Fitting a nanobody to a DUF3499 domain-containing protein

How can one binder satisfy a surface that mixes aromatic rings, charged side chains and exposed loop backbone? This site on a DUF3499 domain-containing protein offers all three, so a nanobody must cover greasy patches without stranding the polar groups between them. All structures and binding effects here are computational predictions, with no experimental measurements behind them.

Target sequence: MQTARLCSRQTCQREATVTLHYSYADSTALIDALSEFREPHAYDLCDEHAARLTAPKGWQVVYKVPVQDTTES

Starting nanobody: QVQLQESGGGLVQAGGSLRLSCAASGSTSGIKIMGWYRQAPGKQRELLASIDDGGGAEYADSVKDRFTISRDNAKNTVYLQINSLKPEDTAVYYCNSLGFDDLYKEDEYWGQGTQVTVSS

Backbone model:
């Protein structure tokens, strides 16, 4: 209960379901399962924010796990 | 809009040190990761180091023994300590920032940078 992991997006209070890893060497934002250990450049995200993630020009977003994109309007 | 201002460069003899600063201003609340790059004339831009808002740092292998990145979250400022400088470190040094949902992210908007010139 006290160990719930929350989404890192500002003002978000949803429970995190995935971990984002930024790899500067590969110019890649990698979305994978919740990380077991803390890692540099890694941030927990809920499925909404993982699905809506943007990256700088010249970067790519890679999903290693399915993320439901249900918030499109 | 985020503005990034590099400073701390200059002319230094080989073996010397400089401390570069990158101050972020404007709409800085979304910034998660900041990094340092350099570009020498006729070369491609090279990633040197990056640091996240929790203090985690990564370094390029070419510089990891000589450069140290640090961050002051209260000032939204990132520092790059560059030691044991060599003439091949001569370049313009640029900083960059990343957030989660910056759809207009200005990573293509490079400031003027700060020149580091290392004499032999």

Numbering is sequential along each chain rather than by an antibody scheme. Every substitution is in the nanobody, whose binding loops are CDR1, CDR2 and CDR3. Each mutant is built on and compared with the running best, initially the starting sequence.

What happens when Lys32→Val in CDR1 is combined with Asp53→Phe in CDR2? The mutant scores below the running best. Lys32 hydrogen-bonds to the backbone of target Ser8, and both original residues lie against and hydrogen-bond to target Tyr43. Neither replacement has a polar side chain, but the mutant cannot be placed reliably on the target, and the two effects cannot be separated.

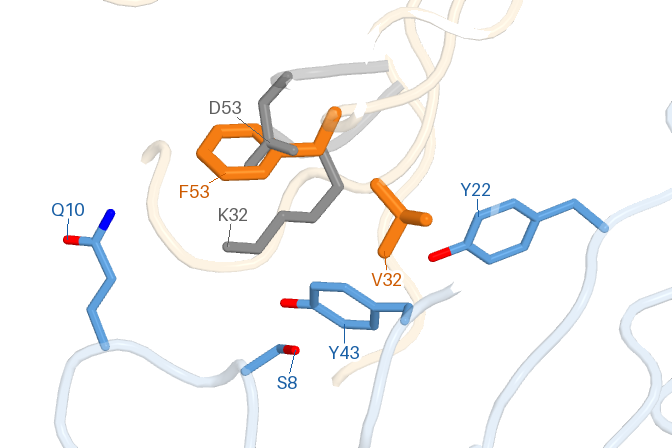
Lys32→Val and Asp53→Phe near target Ser8, Gln10, Tyr22 and Tyr43, with old side chains in gray, new ones in orange and target residues in blue. Each close-up shows one of several predicted models, with close polar atoms joined by dashes; the description keeps to bonds found in a majority of the models.

How does Gly56→Tyr in CDR2 fare? It scores about level and is not kept. The glycine only grazes target Pro40 and His41, whereas the tyrosine rests on Pro40, and binder Ile33 gains a backbone hydrogen bond to target Tyr24. A ring evidently fits here, but added contact need not bring a predicted gain.

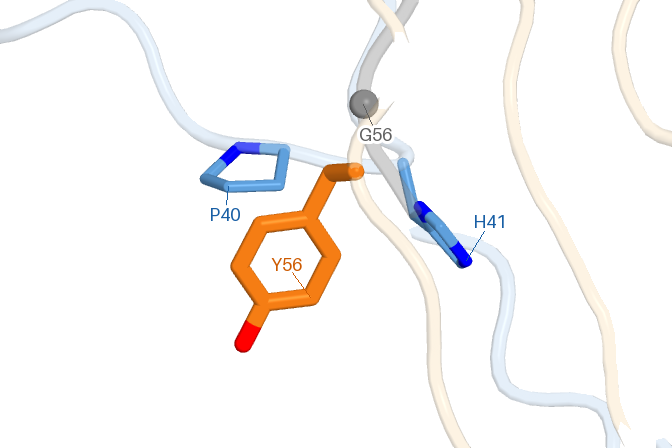
Gly56→Tyr beside target Pro40 and His41.

What does Asp53→Ala do on its own? The score is essentially unchanged, and Asp53 stays. Alanine gives up the hydrogen bond to target Tyr43 and hardly reaches its ring. In CDR3, Leu103 gains a backbone hydrogen bond to target Arg9, while Phe100 leaves target Ser8, Tyr22 and Tyr43. The aspartate's bond appears dispensable, or at least easily compensated.

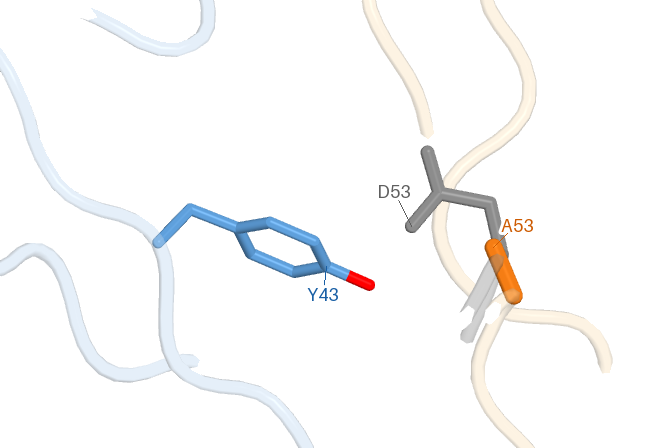
Asp53→Ala beside target Tyr43.

What is the effect of Ser29→Val in CDR1? It brings a predicted loss. Ser29 makes only glancing contact with target Gln10, yet the valine mutant has no dependable binding position. So light a contact explains little, though a purely hydrocarbon side chain may suit this polar edge poorly.

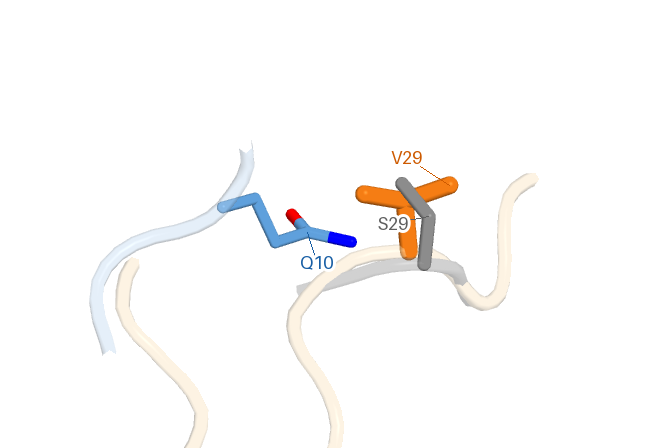
Ser29→Val near target Gln10, overlaid on the earlier design's pose.

Where does Ser50→Lys in CDR2, together with Asp101→Val in CDR3, leave the design? Below the running best. Ser50 nestles against target Tyr24 and His41, hydrogen-bonding to the histidine, and Asp101 forms a salt bridge with target Arg9. Lysine may be too long for the first site, and valine cannot pair with a charge. With the mutant's placement uncertain, either could be responsible.

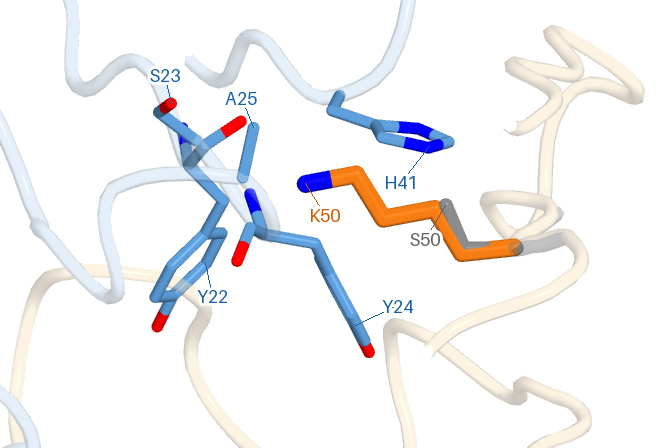
Ser50→Lys near target Tyr22, Tyr24 and His41, overlaid on the earlier design's pose.

How does Asp53→Tyr compare? This mutant scores lower. The aspartate's contact with target Tyr43 gives way to a complex that cannot be modelled with confidence. Since alanine is tolerated, the bulk of the ring is a likelier cause than the missing carboxylate, which would also fit the earlier phenylalanine result.

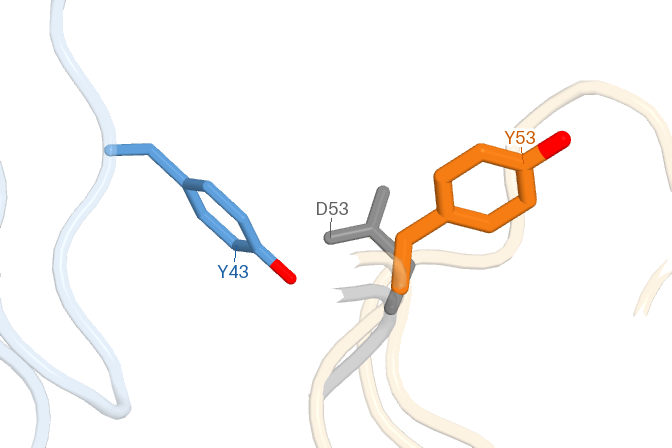
Asp53→Tyr beside target Tyr43.

What comes of pairing Asp53→Ser with Glu108→His in CDR3? The result is a predicted loss, with no trustworthy pose. Asp53 bonds to target Tyr43, while Glu108 just brushes target Lys57. Serine is small, like the tolerated alanine, so removing a negative charge near that lysine is a plausible cause, but neither substitution is tested alone.

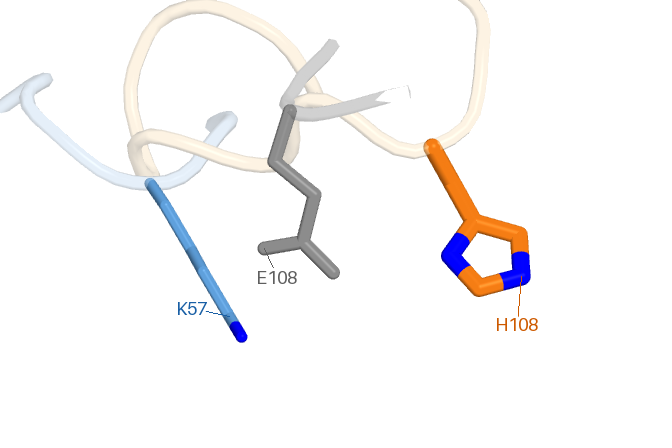
Glu108→His near target Lys57, overlaid on the earlier design's pose.

What does Ser29→Thr make of the CDR1 edge? It roughly ties the running best and is set aside. Threonine turns the faint contact with target Gln10 into a hydrogen bond. It resembles valine in shape but retains a hydroxyl, which suggests that polarity matters more here than branching.

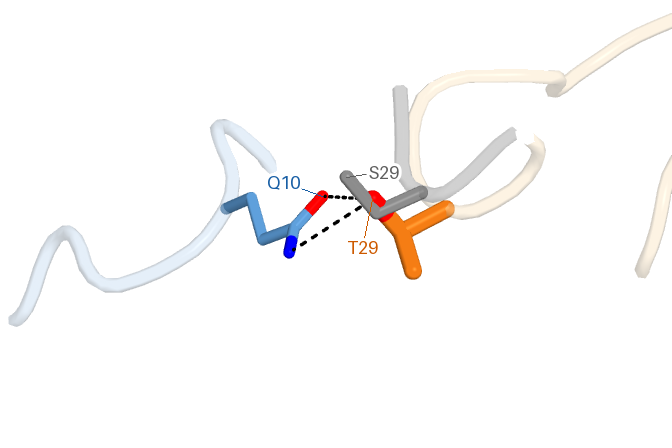
Ser29→Thr beside target Gln10.

How does the design respond to Ile33→Ser in CDR1? It scores below the running best. Isoleucine sits among the rings of target Tyr22, Tyr24, His41 and Tyr43, and with serine the binder has no convincing placement. A small polar group probably leaves this aromatic pocket underfilled.

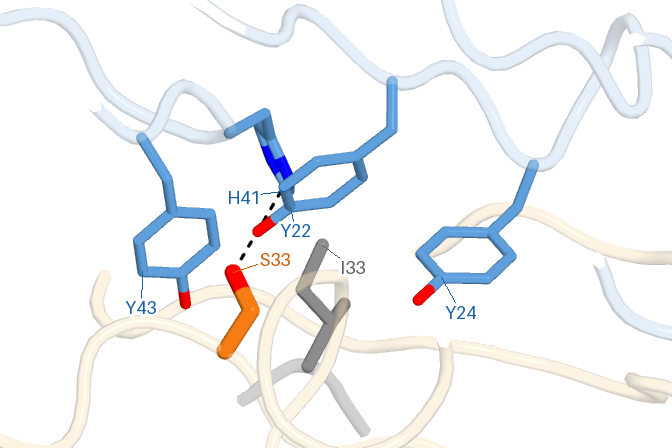
Ile33→Ser among target Tyr22, Tyr24, His41 and Tyr43.

What follows from Glu106→Ile in CDR3? A predicted gain makes this the new running best. Glutamate has no consistent partner, whereas isoleucine settles against target Tyr22, Leu53 and Pro56, and its backbone hydrogen-bonds to that of target Thr54. This hydrophobic patch probably accepts a hydrocarbon far more readily than a charge, which is costly to strip of water. The binder loop also adjusts: Asp102 and Leu103 gain backbone hydrogen bonds to target Arg9, and Phe100 withdraws from target Ser8, Tyr22 and Tyr43.

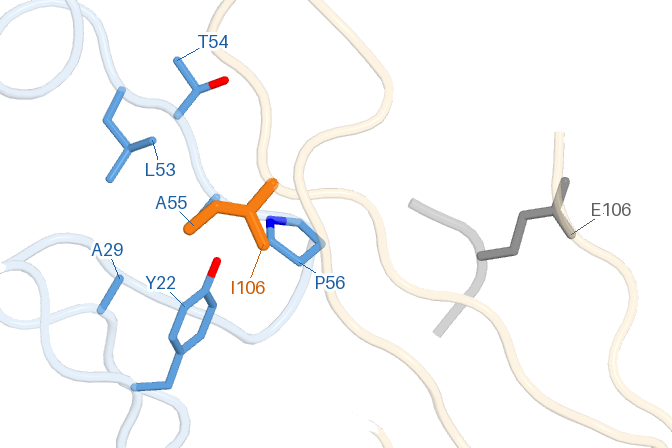
Glu106→Ile near target Tyr22, Leu53, Thr54 and Pro56, with the old binder overlaid on the new pose.

On this background, what do Ile33→Ser and the CDR3 substitution Leu98→Ile do together? They score lower, so both are dropped. Ser33 hydrogen-bonds to target Tyr22 and still touches Tyr24, but no longer reaches His41 or Tyr43. Ile98 keeps target Tyr24 and Trp59 while losing Tyr22. Binder Asp52 also loses a hydrogen bond to target His41, and binder Asp53 its packing against target Tyr43. An underfilled pocket again fits, although Ile98 may contribute.

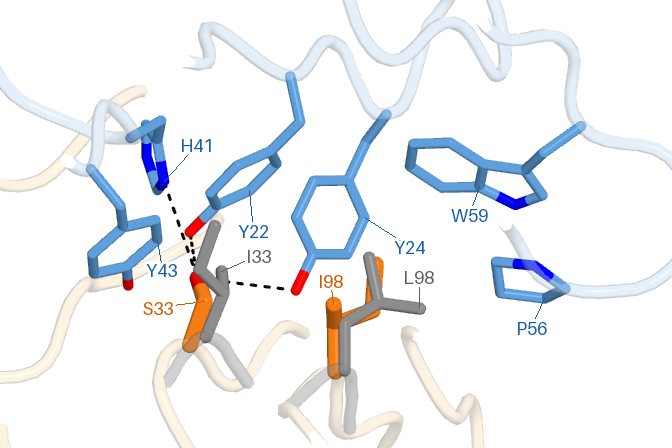
Ile33→Ser and Leu98→Ile among target Tyr22, Tyr24, His41, Tyr43 and Trp59.

What about Ile33→Leu with Lys105→Arg in CDR3? The pair scores above the running best, and both are carried forward. Leucine meets the same target rings as isoleucine. Lys105 skims target Thr54, and arginine adds only a light touch on target Arg9. Binder Asp101 gains a salt bridge and a backbone hydrogen bond to that arginine, while binder Asp102 loses its backbone bond. Better pocket fit or a repositioned CDR3 could explain the gain, and neither substitution can claim it alone.

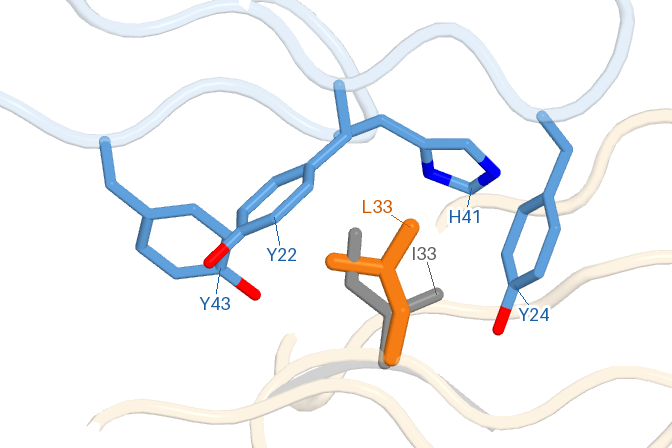
Ile33→Leu among target Tyr22, Tyr24, His41 and Tyr43.

How do Asp52→Glu in CDR2 and Arg105→Phe fare together? The predicted loss is large, and no reliable complex emerges. Asp52 hydrogen-bonds to both the side chain and backbone of target His41, a geometry that an extra methylene could spoil. Arg105 has only slight contact with target Arg9 and Thr54, but a phenylalanine there might disturb CDR3. Either substitution could be the cause.

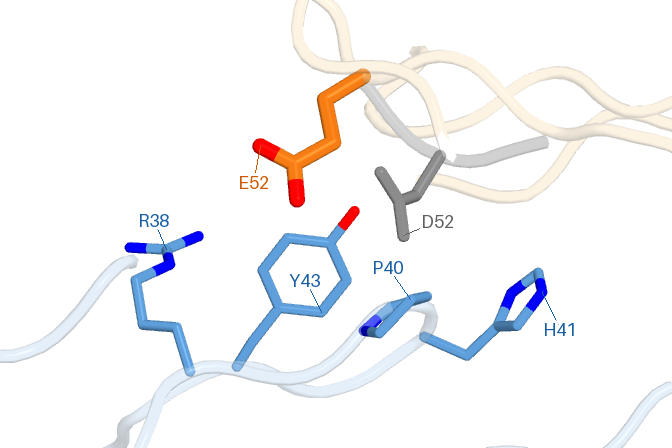
Asp52→Glu near target Arg38, Pro40, His41 and Tyr43.

What results from Gly54→Tyr in CDR2 with Phe100→Asp in CDR3? This mutant scores higher and becomes the running best. Where glycine has no steady partner, tyrosine lies against target Arg38 and Tyr43 and hydrogen-bonds to the backbone of target Glu39 and Ala42. Phe100 touches target Arg9 and Leu20, whereas aspartate stays by Arg9 and hydrogen-bonds to target Gln10. Binder Asp101 loses its bonds to target Arg9, binder Asp102 regains one, and framework Leu47 reaches target Ala25. Both new side chains seem suited to their neighbors, so the credit cannot be divided.

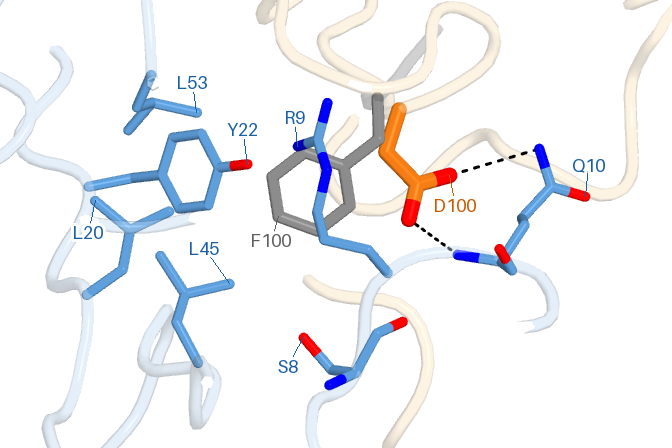
Phe100→Asp near target Ser8, Arg9, Gln10 and Leu20.

What is the outcome of Leu33→Tyr with Asp101→Gly? The mutant falls far below the running best. Tyr33 keeps the pocket contacts and adds a hydrogen bond to target His41. Gly101 trades a faint contact with target Gln10 for a backbone bond to target Arg9, which also pairs with binder Asp100. However, binder Ser50 loses its bond to target His41, binder Tyr54 its bond to target Glu39, and binder Leu47 its contact with target Ala25. The larger ring may push its neighbors out of place, or glycine may loosen CDR3.

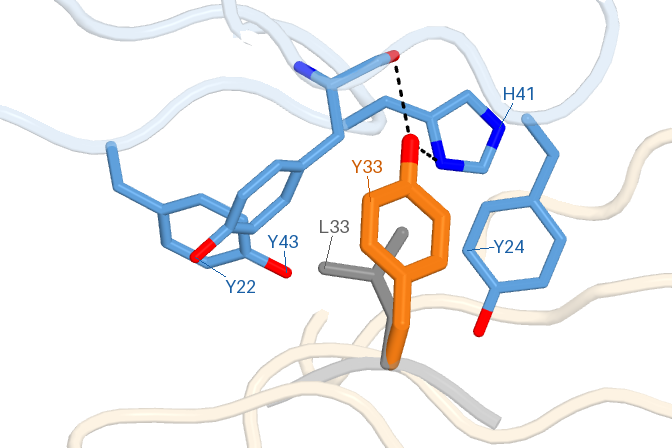
Leu33→Tyr among target Tyr22, Tyr24, His41 and Tyr43.

How does Ala57→Asn in CDR2 work out alongside Ile106→Leu? The pair gives a predicted loss. Position 57 scarcely meets target His41 either way. Leu106 retains the isoleucine's contacts and adds target Ala55, but binder Leu98 leaves target Tyr22, and binder Asp100 exchanges some bonding to target Gln10 for a salt bridge with target Arg9. These shifts do not clearly explain the result.

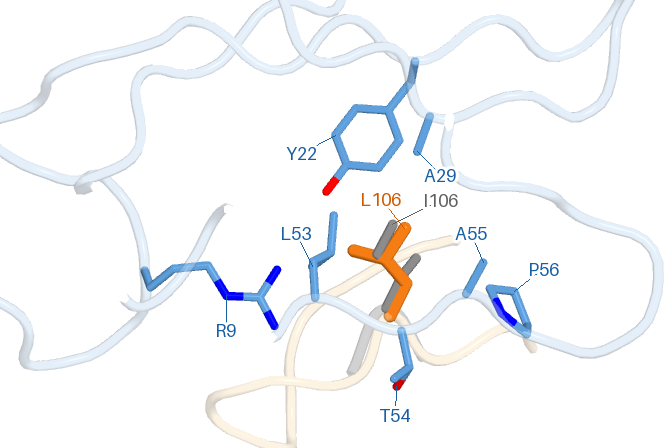
Ile106→Leu near target Tyr22, Leu53, Ala55 and Pro56.

What does Tyr104→Ser in CDR3 do? It scores below the running best. By now Tyr104 lies along the target helix bearing Glu48, His49 and Arg52, hydrogen-bonding to both charged residues. Serine keeps only contact with Arg52 and the backbone bond to target Thr54. Binder Ser29 and Asp100 also lose hydrogen bonds to target Gln10. Tyrosine probably suits the helix because its ring supplies surface and carries the hydroxyl far enough to bond.

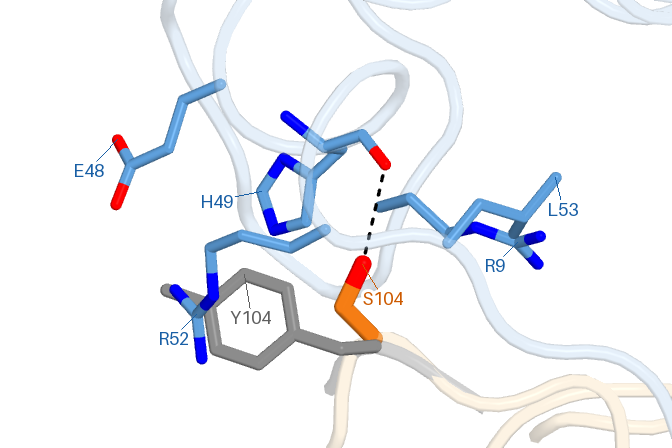
Tyr104→Ser near target Glu48, His49 and Arg52.

Where does Glu58→Ile in CDR2 land? It scores above the running best and is kept. Glutamate rests against target His41, while isoleucine covers both His41 and Pro40, whose rings plausibly prefer a nonpolar neighbor. Farther away, binder Asp100 and Asp101 both gain salt bridges to target Arg9, though Asp100 loses hydrogen bonds to target Gln10 and binder Leu98 leaves target Tyr22. Some of the benefit may therefore be indirect.

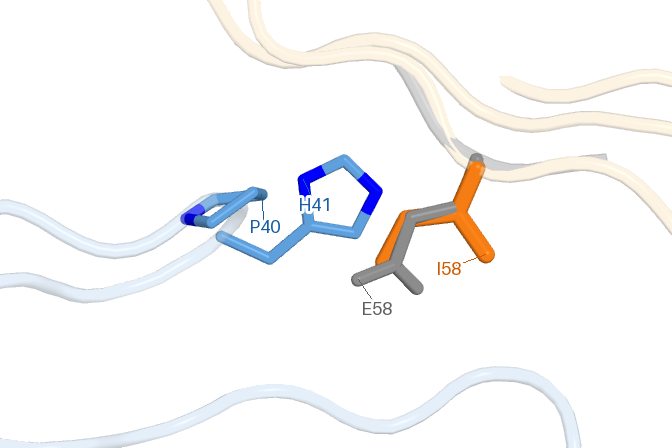
Glu58→Ile beside target Pro40 and His41.

The best design overall carries Ile33→Leu, Gly54→Tyr, Glu58→Ile, Phe100→Asp, Lys105→Arg and Glu106→Ile. It scores far above the starting nanobody, and its interface is predicted with confidence.

Final nanobody: QVQLQESGGGLVQAGGSLRLSCAASGSTSGIKLMGWYRQAPGKQRELLASIDDYGGAIYADSVKDRFTISRDNAKNTVYLQINSLKPEDTAVYYCNSLGDDDLYRIDEYWGQGTQVTVSS

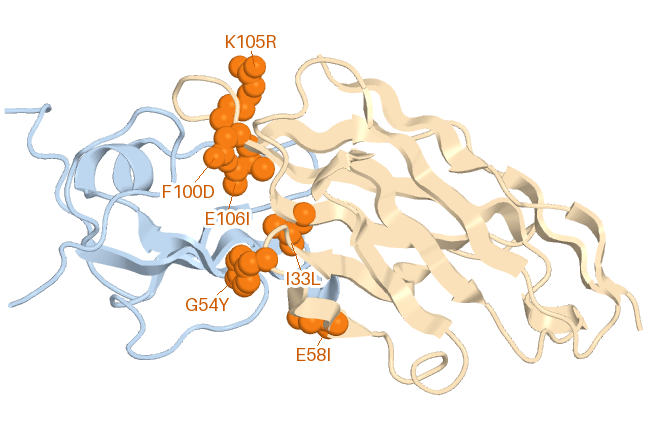
The whole final complex, with the target in pale blue, the binder in pale orange and side chains that differ from the start as orange spheres.

What, then, does this target want from a binder? The predictions favor a medium aliphatic side chain, leucine or isoleucine, at binder position 33, filling the pocket of target Tyr22, Tyr24, His41 and Tyr43. Single substitutions support isoleucine at 106 against target Tyr22, Leu53 and Pro56, isoleucine at 58 over target Pro40 and His41, and tyrosine at 104 along the target helix.

Around these, the favored design uses tyrosine at 54 to reach the backbone of target Glu39 and Ala42, and aspartates at 100 and 101 to meet target Arg9. It retains short polar residues at 50 and 52 beside target His41, lysine at 32 by target Ser8 and Tyr43, and leucine at 98 against target Tyr24 and Trp59. The evidence for these comes from paired substitutions and is less direct.

The predictions disfavor serine at 33 or 104, a bulky ring at 53, valine at 29 and glutamate at 58 or 106. Tyrosine at 33 and glutamate at 52 are suspect, since each appears in a pair with a large predicted loss. A new contact is most promising when it matches the local chemistry and leaves its neighbors' fit intact.